The target was a lipocalin-like protein from Pedobacter: MSYKLYMILLGFSLLFACKQSLRTEEIEGKWLYQKVEFLRQNPIIITEGEELKADEPYVVFEKSGKAKIVSSGKILSEGTFVLDGDIIRYEEVLPDGQKRAIPFLVKELNAQKLVFETMDQDTKRITAKKIKF

The starting design was a 69-residue minibinder: QSLEEIIEILEEMLFILEYRLFMEPPPDAAAAAVAGLTPRELRALYRALKRILRAYRARRRREQGAAAQ

Structure prediction before any mutation:
């Protein structure tokens, strides 16, 4: 009787460990924005297609833990990141050396697609596709 | 104000708007100035500034071409 409870608790613990260890490998890469939705607007304001392609915004997450956000061929922001459950905890390093913590909520992640939401006043949902470096 | 100075100002304004469009506004006073815009106003301003910058860059090219002759 006691070994069944032990095996259930052990199995539960292993499921938690496996779930947490897999996300970093999935998020690594260059992610080209395909759609930006301003969710607090009614109706929702959407930027996509040729208008978005003109700016070519993308985010890069490196294996090293470095990250950057680029638009119109210019670095908007660079810094480091860690994963905290479904949140990307991005630490922006400003040009003067000051740092700013910016959370992004991951809504969907697979080998080709990343959907995340900014946790700012606009609450923007960004849909991105993985592209090669 | 020189043509180059106007272009630099427009480029700086556009950079601040792209910051809010694609991530989160920067923490400085310029970000505070744009924080009151609705997303519709933000997009309209961004489009207008891009059009104006293109016109000024075209003018700079013409003036540089004329000076070279």
């Amino acid at each position: 009787m006691s070994y069944k409870l032990y095996m259930i608790l052990l199995g539960f613990s292993l499921l938690f460990a496996c779930k947490q260890s897999l996300r970093t490998e999935e998020i690594e890469g260059k992610w080209l924005y395909q759609k930006v939705e301003f969710l607090r607007q009614n109706p929702i304001i959407i930027t996509e297609g040729e208008e978005l392609k003109a700016d070519e915004p993308y985010v890069v997450f490196e294996k090293s833990g470095k990250a950057k956000i680029v638009s119109s061929g210019k670095i908007l922001s660079e810094g480091t990141f860690v994963l905290d459950g479904d949140i990307i905890r991005y630490e922006e390093v400003l040009p003067d050396g000051q740092k700013r913590a910016i959370p992004f909520l991951v809504k969907e992640l697979n080998a080709q697609k990343l959907v995340f939401e900014t946790m700012d006043q606009d609450t923007k949902r960004i849909t991105a596709k993985k592209i090669k470096f | 104000q020189s043509l180059e100075e106007i272009i630099e100002i427009l480029e700086e304004m556009l950079f601040i708007l792209e910051y809010r469009l694609f991530m989160e506004p920067p923490p400085d006073a310029a970000a505070a100035a744009v924080a009151g815009l609705t997303p519709r106003e933000l997009r309209a301003l961004y489009r207008a500034l891009k059009r104006i910058l293109r016109a000024y860059r075209a003018r700079r090219r013409r003036e540089q071409g004329a000076a070279a002759q």

The binding site lay mostly on the target's beta strands. The end of the binder's first helix and the loop after it met hydrophobic target residues such as Val36, Ile69, Leu76 and Ile102, with the charged Arg100 and Lys124 nearby. The binder's third helix reached from the target's Phe38 to its acidic Glu51 and Asp55.

All structures and binding outcomes described here were predicted by a model, and none was measured. Each variant was made from the best design up to that point, called the parent sequence.

## Variant 1: M23Y and K50W

The binder's Met23, in the loop, rested against target Ile69 and Ser77 and made a backbone hydrogen bond to Lys124. Its Lys50, in the third helix, formed a salt bridge with target Asp55. Together, M23Y and K50W greatly weakened predicted binding. The variant could not be placed reliably on the target. Two bulky rings and a lost charge may have been too disruptive, but their effects could not be separated.

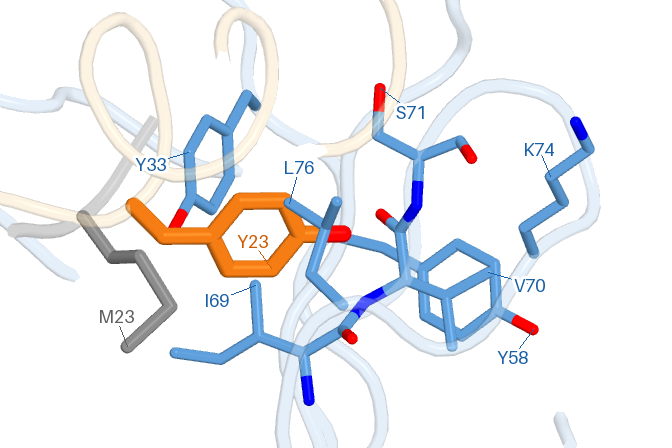
M23Y overlaid on the parent's pose, with the old side chain gray, the new one orange, and target residues including Ile69, Ser71 and Leu76 blue. These views use one predicted model apiece and draw its polar contacts as dashes; the text counts only contacts that most of the models share.

## Variant 2: M23G

M23G removed the side chain that lay against target Ile69 and Ser77. This variant was predicted to be a far weaker binder than the parent sequence. Again, no dependable binding position emerged. Glycine offers little packing surface and makes a loop more flexible, and either could have contributed.

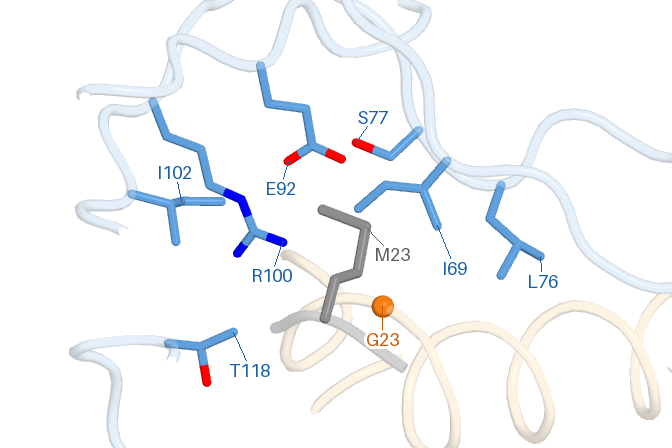
M23G near target Ile69, Leu76 and Ser77.

## Variant 3: P39Y

P39Y replaced a proline in the third helix that touched target Phe38 and Gln41. Relative to the parent sequence, it was expected to bind much worse. The tyrosine kept both contacts, reached target Ile45 and hydrogen-bonded to Thr47, while the binder's Phe22 lost touch with target Val36. These contacts hardly explain so large a drop. Proline's rigid backbone may have helped position the helix.

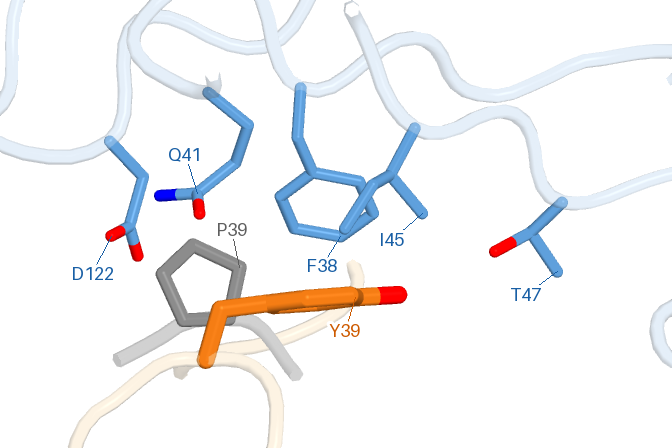
P39Y beside target Phe38, Gln41, Ile45 and Thr47.

## Variant 4: E24P

E24P changed a loop glutamate that formed a salt bridge with target Arg100 and lay against Ile102 and Asp120. The variant's computed affinity was higher, and it became the parent sequence. Pro24 hydrogen-bonded to target Arg100 through its backbone, kept the other two contacts and added Thr118. Proline restricts backbone motion, so it may have held the loop in a binding shape, outweighing the lost salt bridge.

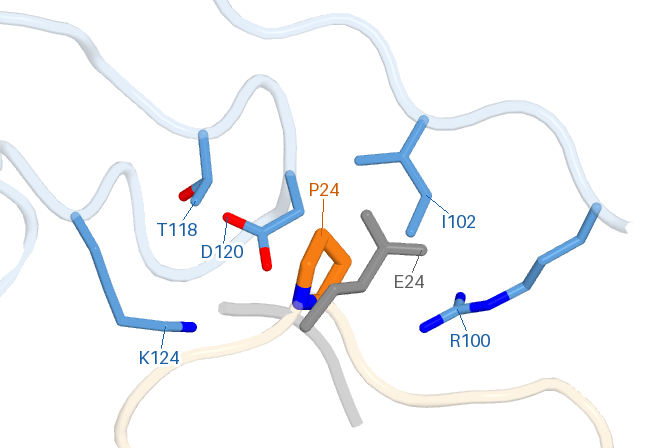
E24P among target Arg100, Ile102, Thr118 and Asp120.

## Variant 5: P24R

P24R replaced the new proline, which contacted target Arg100, Ile102, Thr118 and Asp120. Predicted recognition of the target was poorer than in the parent sequence. Arg24 still touched target Arg100 and Ile102 but lost the backbone hydrogen bond. Repulsion between the two arginines and a looser loop were plausible causes.

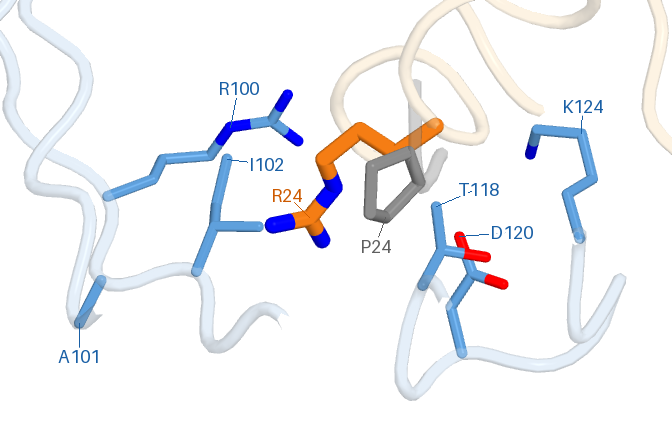
P24R next to target Arg100 and Ile102.

## Variant 6: R43Y

The binder's Arg43, in the third helix, leaned on target Ile45 and hydrogen-bonded to the backbone of Ile46. R43Y had essentially no effect on predicted binding and was not kept. The tyrosine instead touched target Phe38 and Thr47, hydrogen-bonding to the latter. It apparently traded one set of contacts for another of similar value.

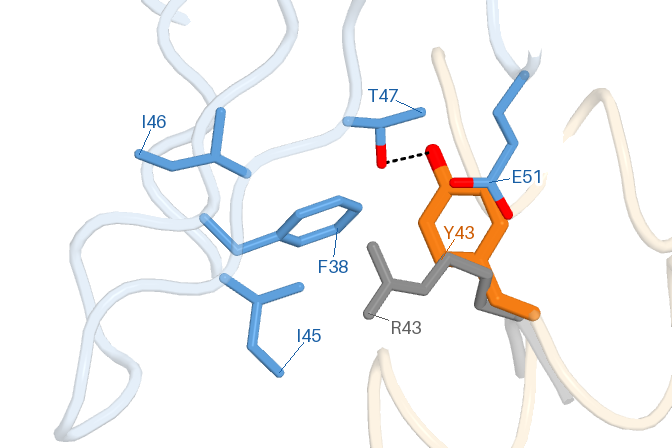
R43Y with target Phe38, Ile45, Ile46 and Thr47.

## Variant 7: M23S and R43M

M23S shortened the side chain against target Ile69 and Ser77, while R43M replaced the arginine beside target Ile45 and Ile46. The pair gave a weaker predicted binder than the parent sequence. Ser23 retained only its backbone hydrogen bond to target Lys124. Met43 touched target Ile45 and Thr47 but lost the bond to Ile46. Either loss could have been responsible.

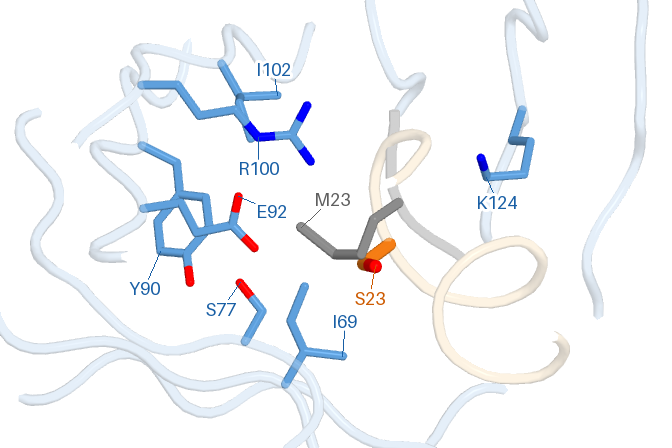
M23S near target Ile69, Ser77 and Lys124.

## Variant 8: R43Q

R43Q put a shorter, neutral side chain in place of the arginine that contacted target Ile45 and Ile46. It was expected to bind better than the parent sequence and was carried forward. Gln43 kept both contacts, including the hydrogen bond to the target's backbone that tyrosine and methionine had lost. Elsewhere, the binder's Arg20 regained a backbone hydrogen bond to target Lys124, although some other contacts disappeared. Glutamine may have supplied arginine's hydrogen bond with less flexibility to give up, but the contacts left the reason open.

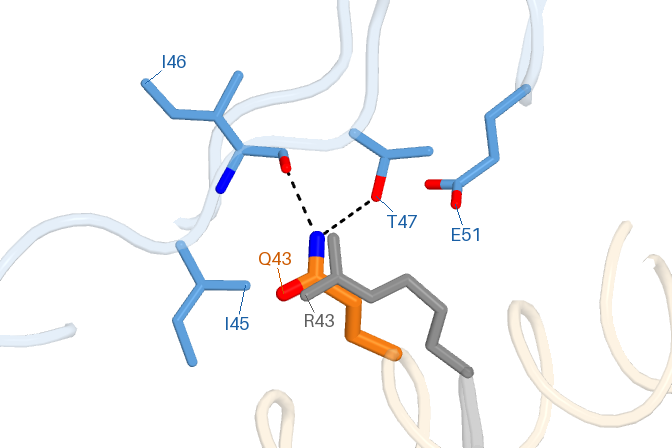
R43Q beside target Ile45, Ile46, Thr47 and Glu51.

## Variant 9: Y19S and L21M

In the binder's first helix, Tyr19 touched target Leu76 and Glu92 and hydrogen-bonded to Glu92 and Arg100. The binder's Leu21 lay against target Val36 and Phe38. With Y19S and L21M, modelled affinity was higher, and both mutations joined the parent sequence.

Ser19 only grazed target Leu76, and Met21 shifted to target Thr47. Nearby, however, the binder's Glu18 recovered a hydrogen bond to target Ser72, and its Phe22 recovered a backbone bond to target Tyr33. The helix may have settled more comfortably, though neither mutation could be credited alone.

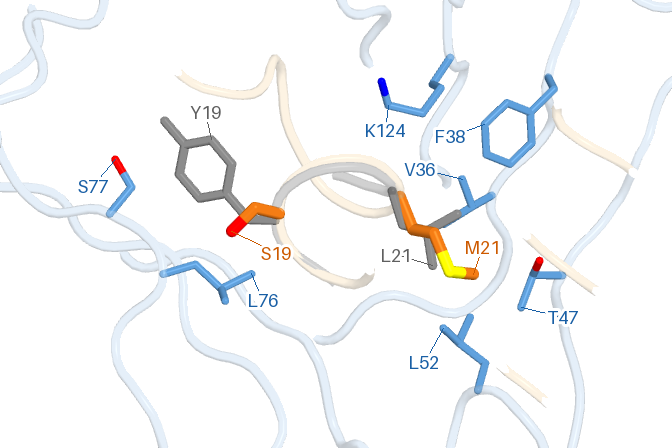
Y19S and L21M with target Val36, Phe38, Thr47 and Leu76.

## Variant 10: F22Y and A68P

The binder's Phe22, at the end of the first helix, sat among target Tyr33, Val36, Leu52, Pro57, Ser71 and Leu76. Its Ala68, near the C terminus, had no lasting target contact. In the variant carrying F22Y and A68P, predicted recognition improved, and both mutations were kept.

Tyr22 preserved the ring's contacts and added a hydrogen bond to target Asp55, while Pro68 remained uninvolved in the interface. A hydroxyl paired with an aspartate is an appealing explanation, although F22Y was not tested alone.

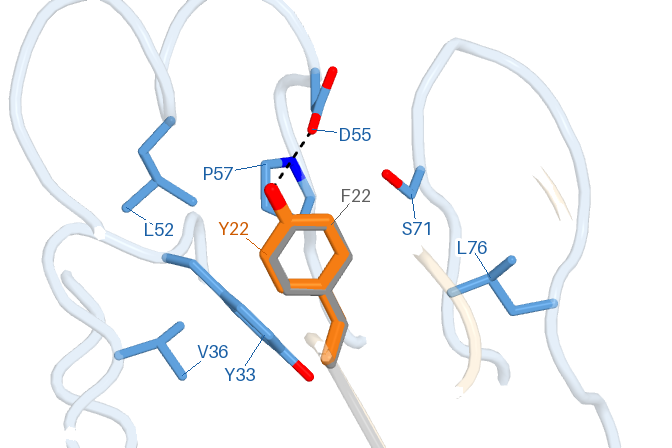
F22Y surrounded by target Tyr33, Val36, Leu52, Asp55 and Pro57.

## Variant 11: Y22F and M23F

Y22F removed the hydroxyl near target Asp55, and M23F replaced the methionine lying against target Ile69, Leu76 and Ser77. The two mutations sharply weakened modelled binding. Phe22 lost its contacts with target Asp55 and Leu76. Phe23 reached target Tyr90, Glu92, Ile102 and Phe104 but lost the backbone hydrogen bond to Lys124. The rigid ring may have displaced the loop, though its effect could not be separated from that of the missing hydroxyl.

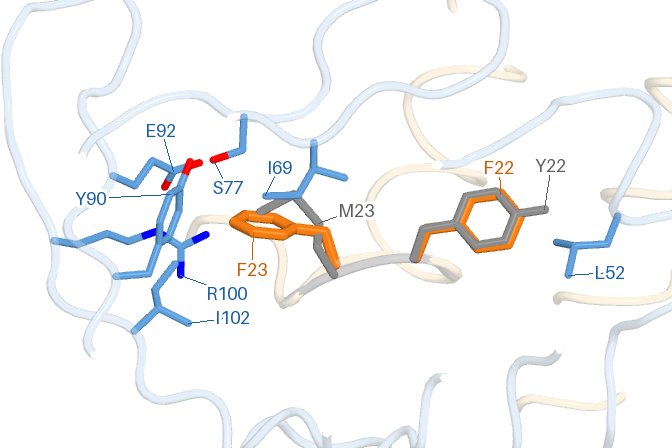
Y22F and M23F with target Leu52, Ile69, Tyr90 and Ile102.

## Variant 12: M23G

M23G came up again in the newer parent sequence, where the methionine touched target Ile69, Leu76 and Ser77. The variant was predicted to be a much weaker binder. This time it could be placed on the target, with Gly23 keeping only its backbone hydrogen bond to target Lys124. The binder's Pro24 also lost its bond to target Arg100, suggesting that methionine both filled space and steadied its neighbor.

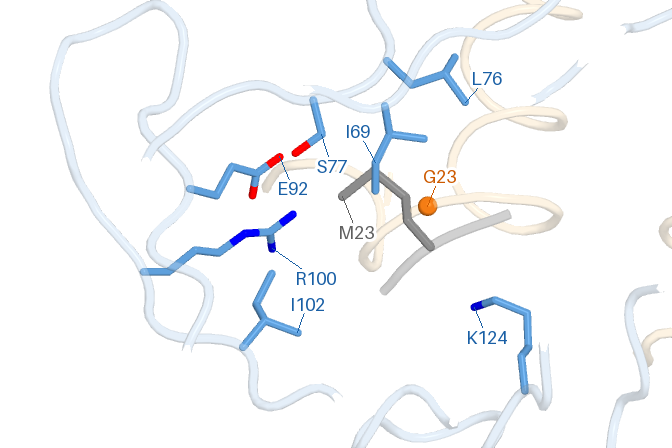
M23G near target Ile69, Leu76, Ser77 and Arg100.

## Variant 13: F15E

F15E replaced a ring in the first helix that rested on target Lys74, Ile75 and Leu76. It was expected to bind about as well as the parent sequence, which stayed unchanged. Glu15 only brushed the same residues. The ring's packing may have contributed little, or a negative charge near target Lys74 may have compensated for it.

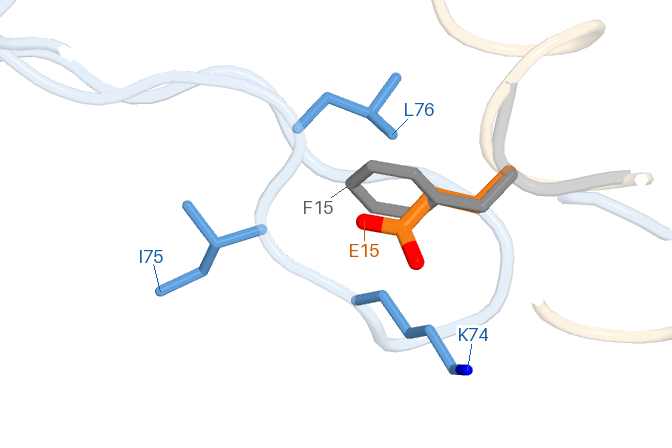
F15E beside target Lys74, Ile75 and Leu76.

## Variant 14: M21V

M21V changed a first-helix residue that now made only glancing contact with target Val36, Phe38, Thr47 and Lys124. Computed affinity was lower than for the parent sequence. Valine skimmed the same residues, so the contacts offered no explanation. Its branching close to the backbone suits helices less well than methionine or leucine does, which may have mattered.

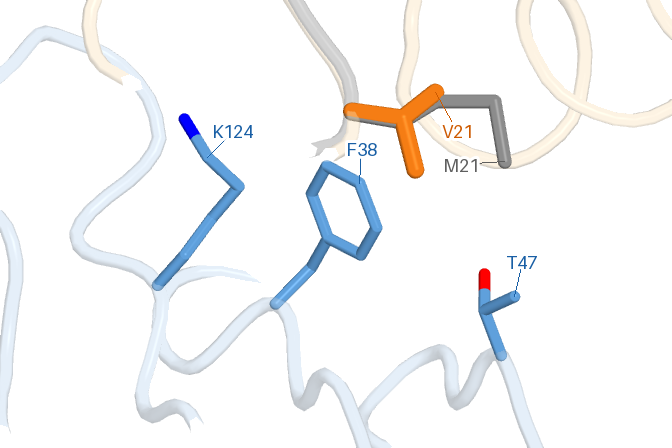
M21V near target Phe38, Thr47 and Lys124.

## Variant 15: E11D

E11D shortened an acidic side chain in the first helix that just reached target Lys74. Predicted recognition was about equal to that of the parent sequence, and the mutation was not kept. Asp11 made the same faint contact with the same charge, as might be expected of a conservative change at the edge of an interface.

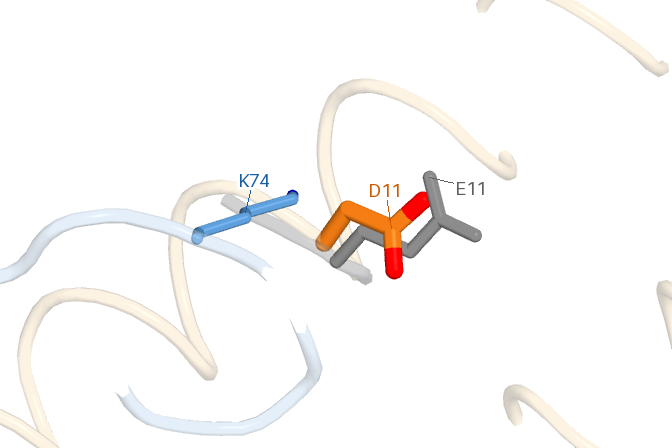
E11D near target Lys74.

## Variant 16: M23V

M23V put a shorter hydrophobic residue where methionine touched target Ile69, Leu76 and Ser77 and bonded through its backbone to Lys124. The mutation weakened predicted binding. Val23 kept only the contact with target Ile69, suggesting that the position needed reach as well as hydrophobicity.

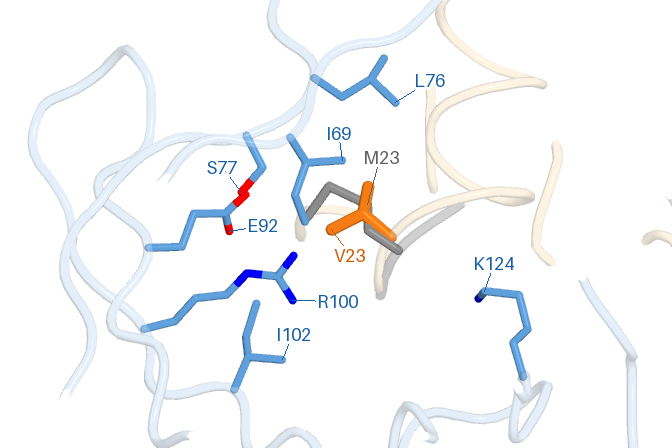
M23V with target Ile69, Leu76, Ser77 and Lys124.

## Variant 17: Y22D

Y22D replaced the ring that sat in the target pocket around Tyr33, Val36 and Leu52 and hydrogen-bonded to Asp55. The variant was predicted to be a far weaker binder than the parent sequence. No reliable arrangement of the complex was found. Aspartate would probably leave this largely hydrophobic pocket unfilled and bring a negative charge close to target Asp55.

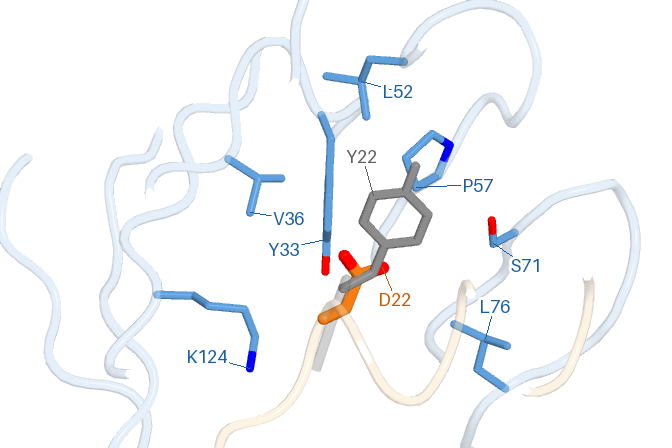
Y22D overlaid on the parent's pose, among target Tyr33, Val36, Leu52 and Pro57.

## The final design

The best design was variant 10, which carried Y19S, L21M, F22Y, E24P, R43Q and A68P. It was predicted to bind far better than the starting design, with a confidently modelled interface.

Its sequence was: QSLEEIIEILEEMLFILESRMYMPPPPDAAAAAVAGLTPRELQALYRALKRILRAYRARRRREQGAAPQ

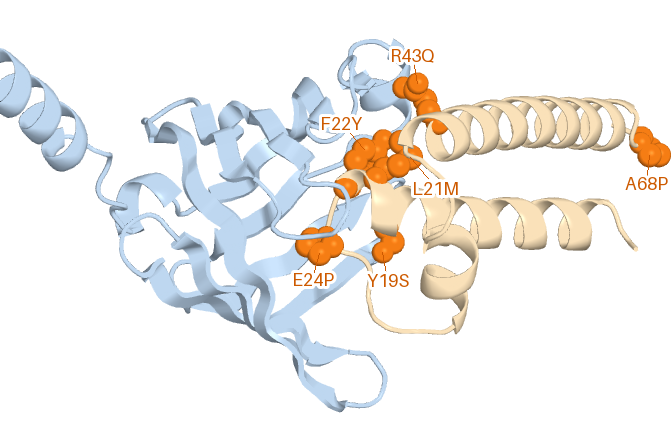
The final complex, with the target pale blue, the binder pale orange and the side chains that differ from the start shown as orange spheres.

## What this target wants from a binder

The predictions favored an interface centered on binder positions 22 to 24. At 22 they favored an aromatic ring, probably best as a tyrosine that can hydrogen-bond to target Asp55. At 23 they favored the long, flexible methionine against target Ile69, Leu76 and Ser77, and every variant that replaced it fared worse. At 24, beside target Arg100, proline did better than either glutamate or arginine.

In the binder's third helix, the predictions favored proline at 39 and glutamine at 43, hydrogen-bonded to the backbone of target Ile46. The binder's Arg20, Arg47 and Lys50 formed salt bridges with target Asp122, Glu51 and Asp55, respectively, though none was tested alone. In its first helix, Ser19 and Met21 were favored as a pair, and positions 11 and 15 tolerated the changes tried.

The choices to avoid, by the same predictions, were aspartate at 22, short side chains and possibly aromatic ones at 23, arginine at 24, valine at 21 and tyrosine at 39. Extra contacts alone did not ensure better predicted binding, which seemed to depend on each side chain fitting without disturbing its neighbors.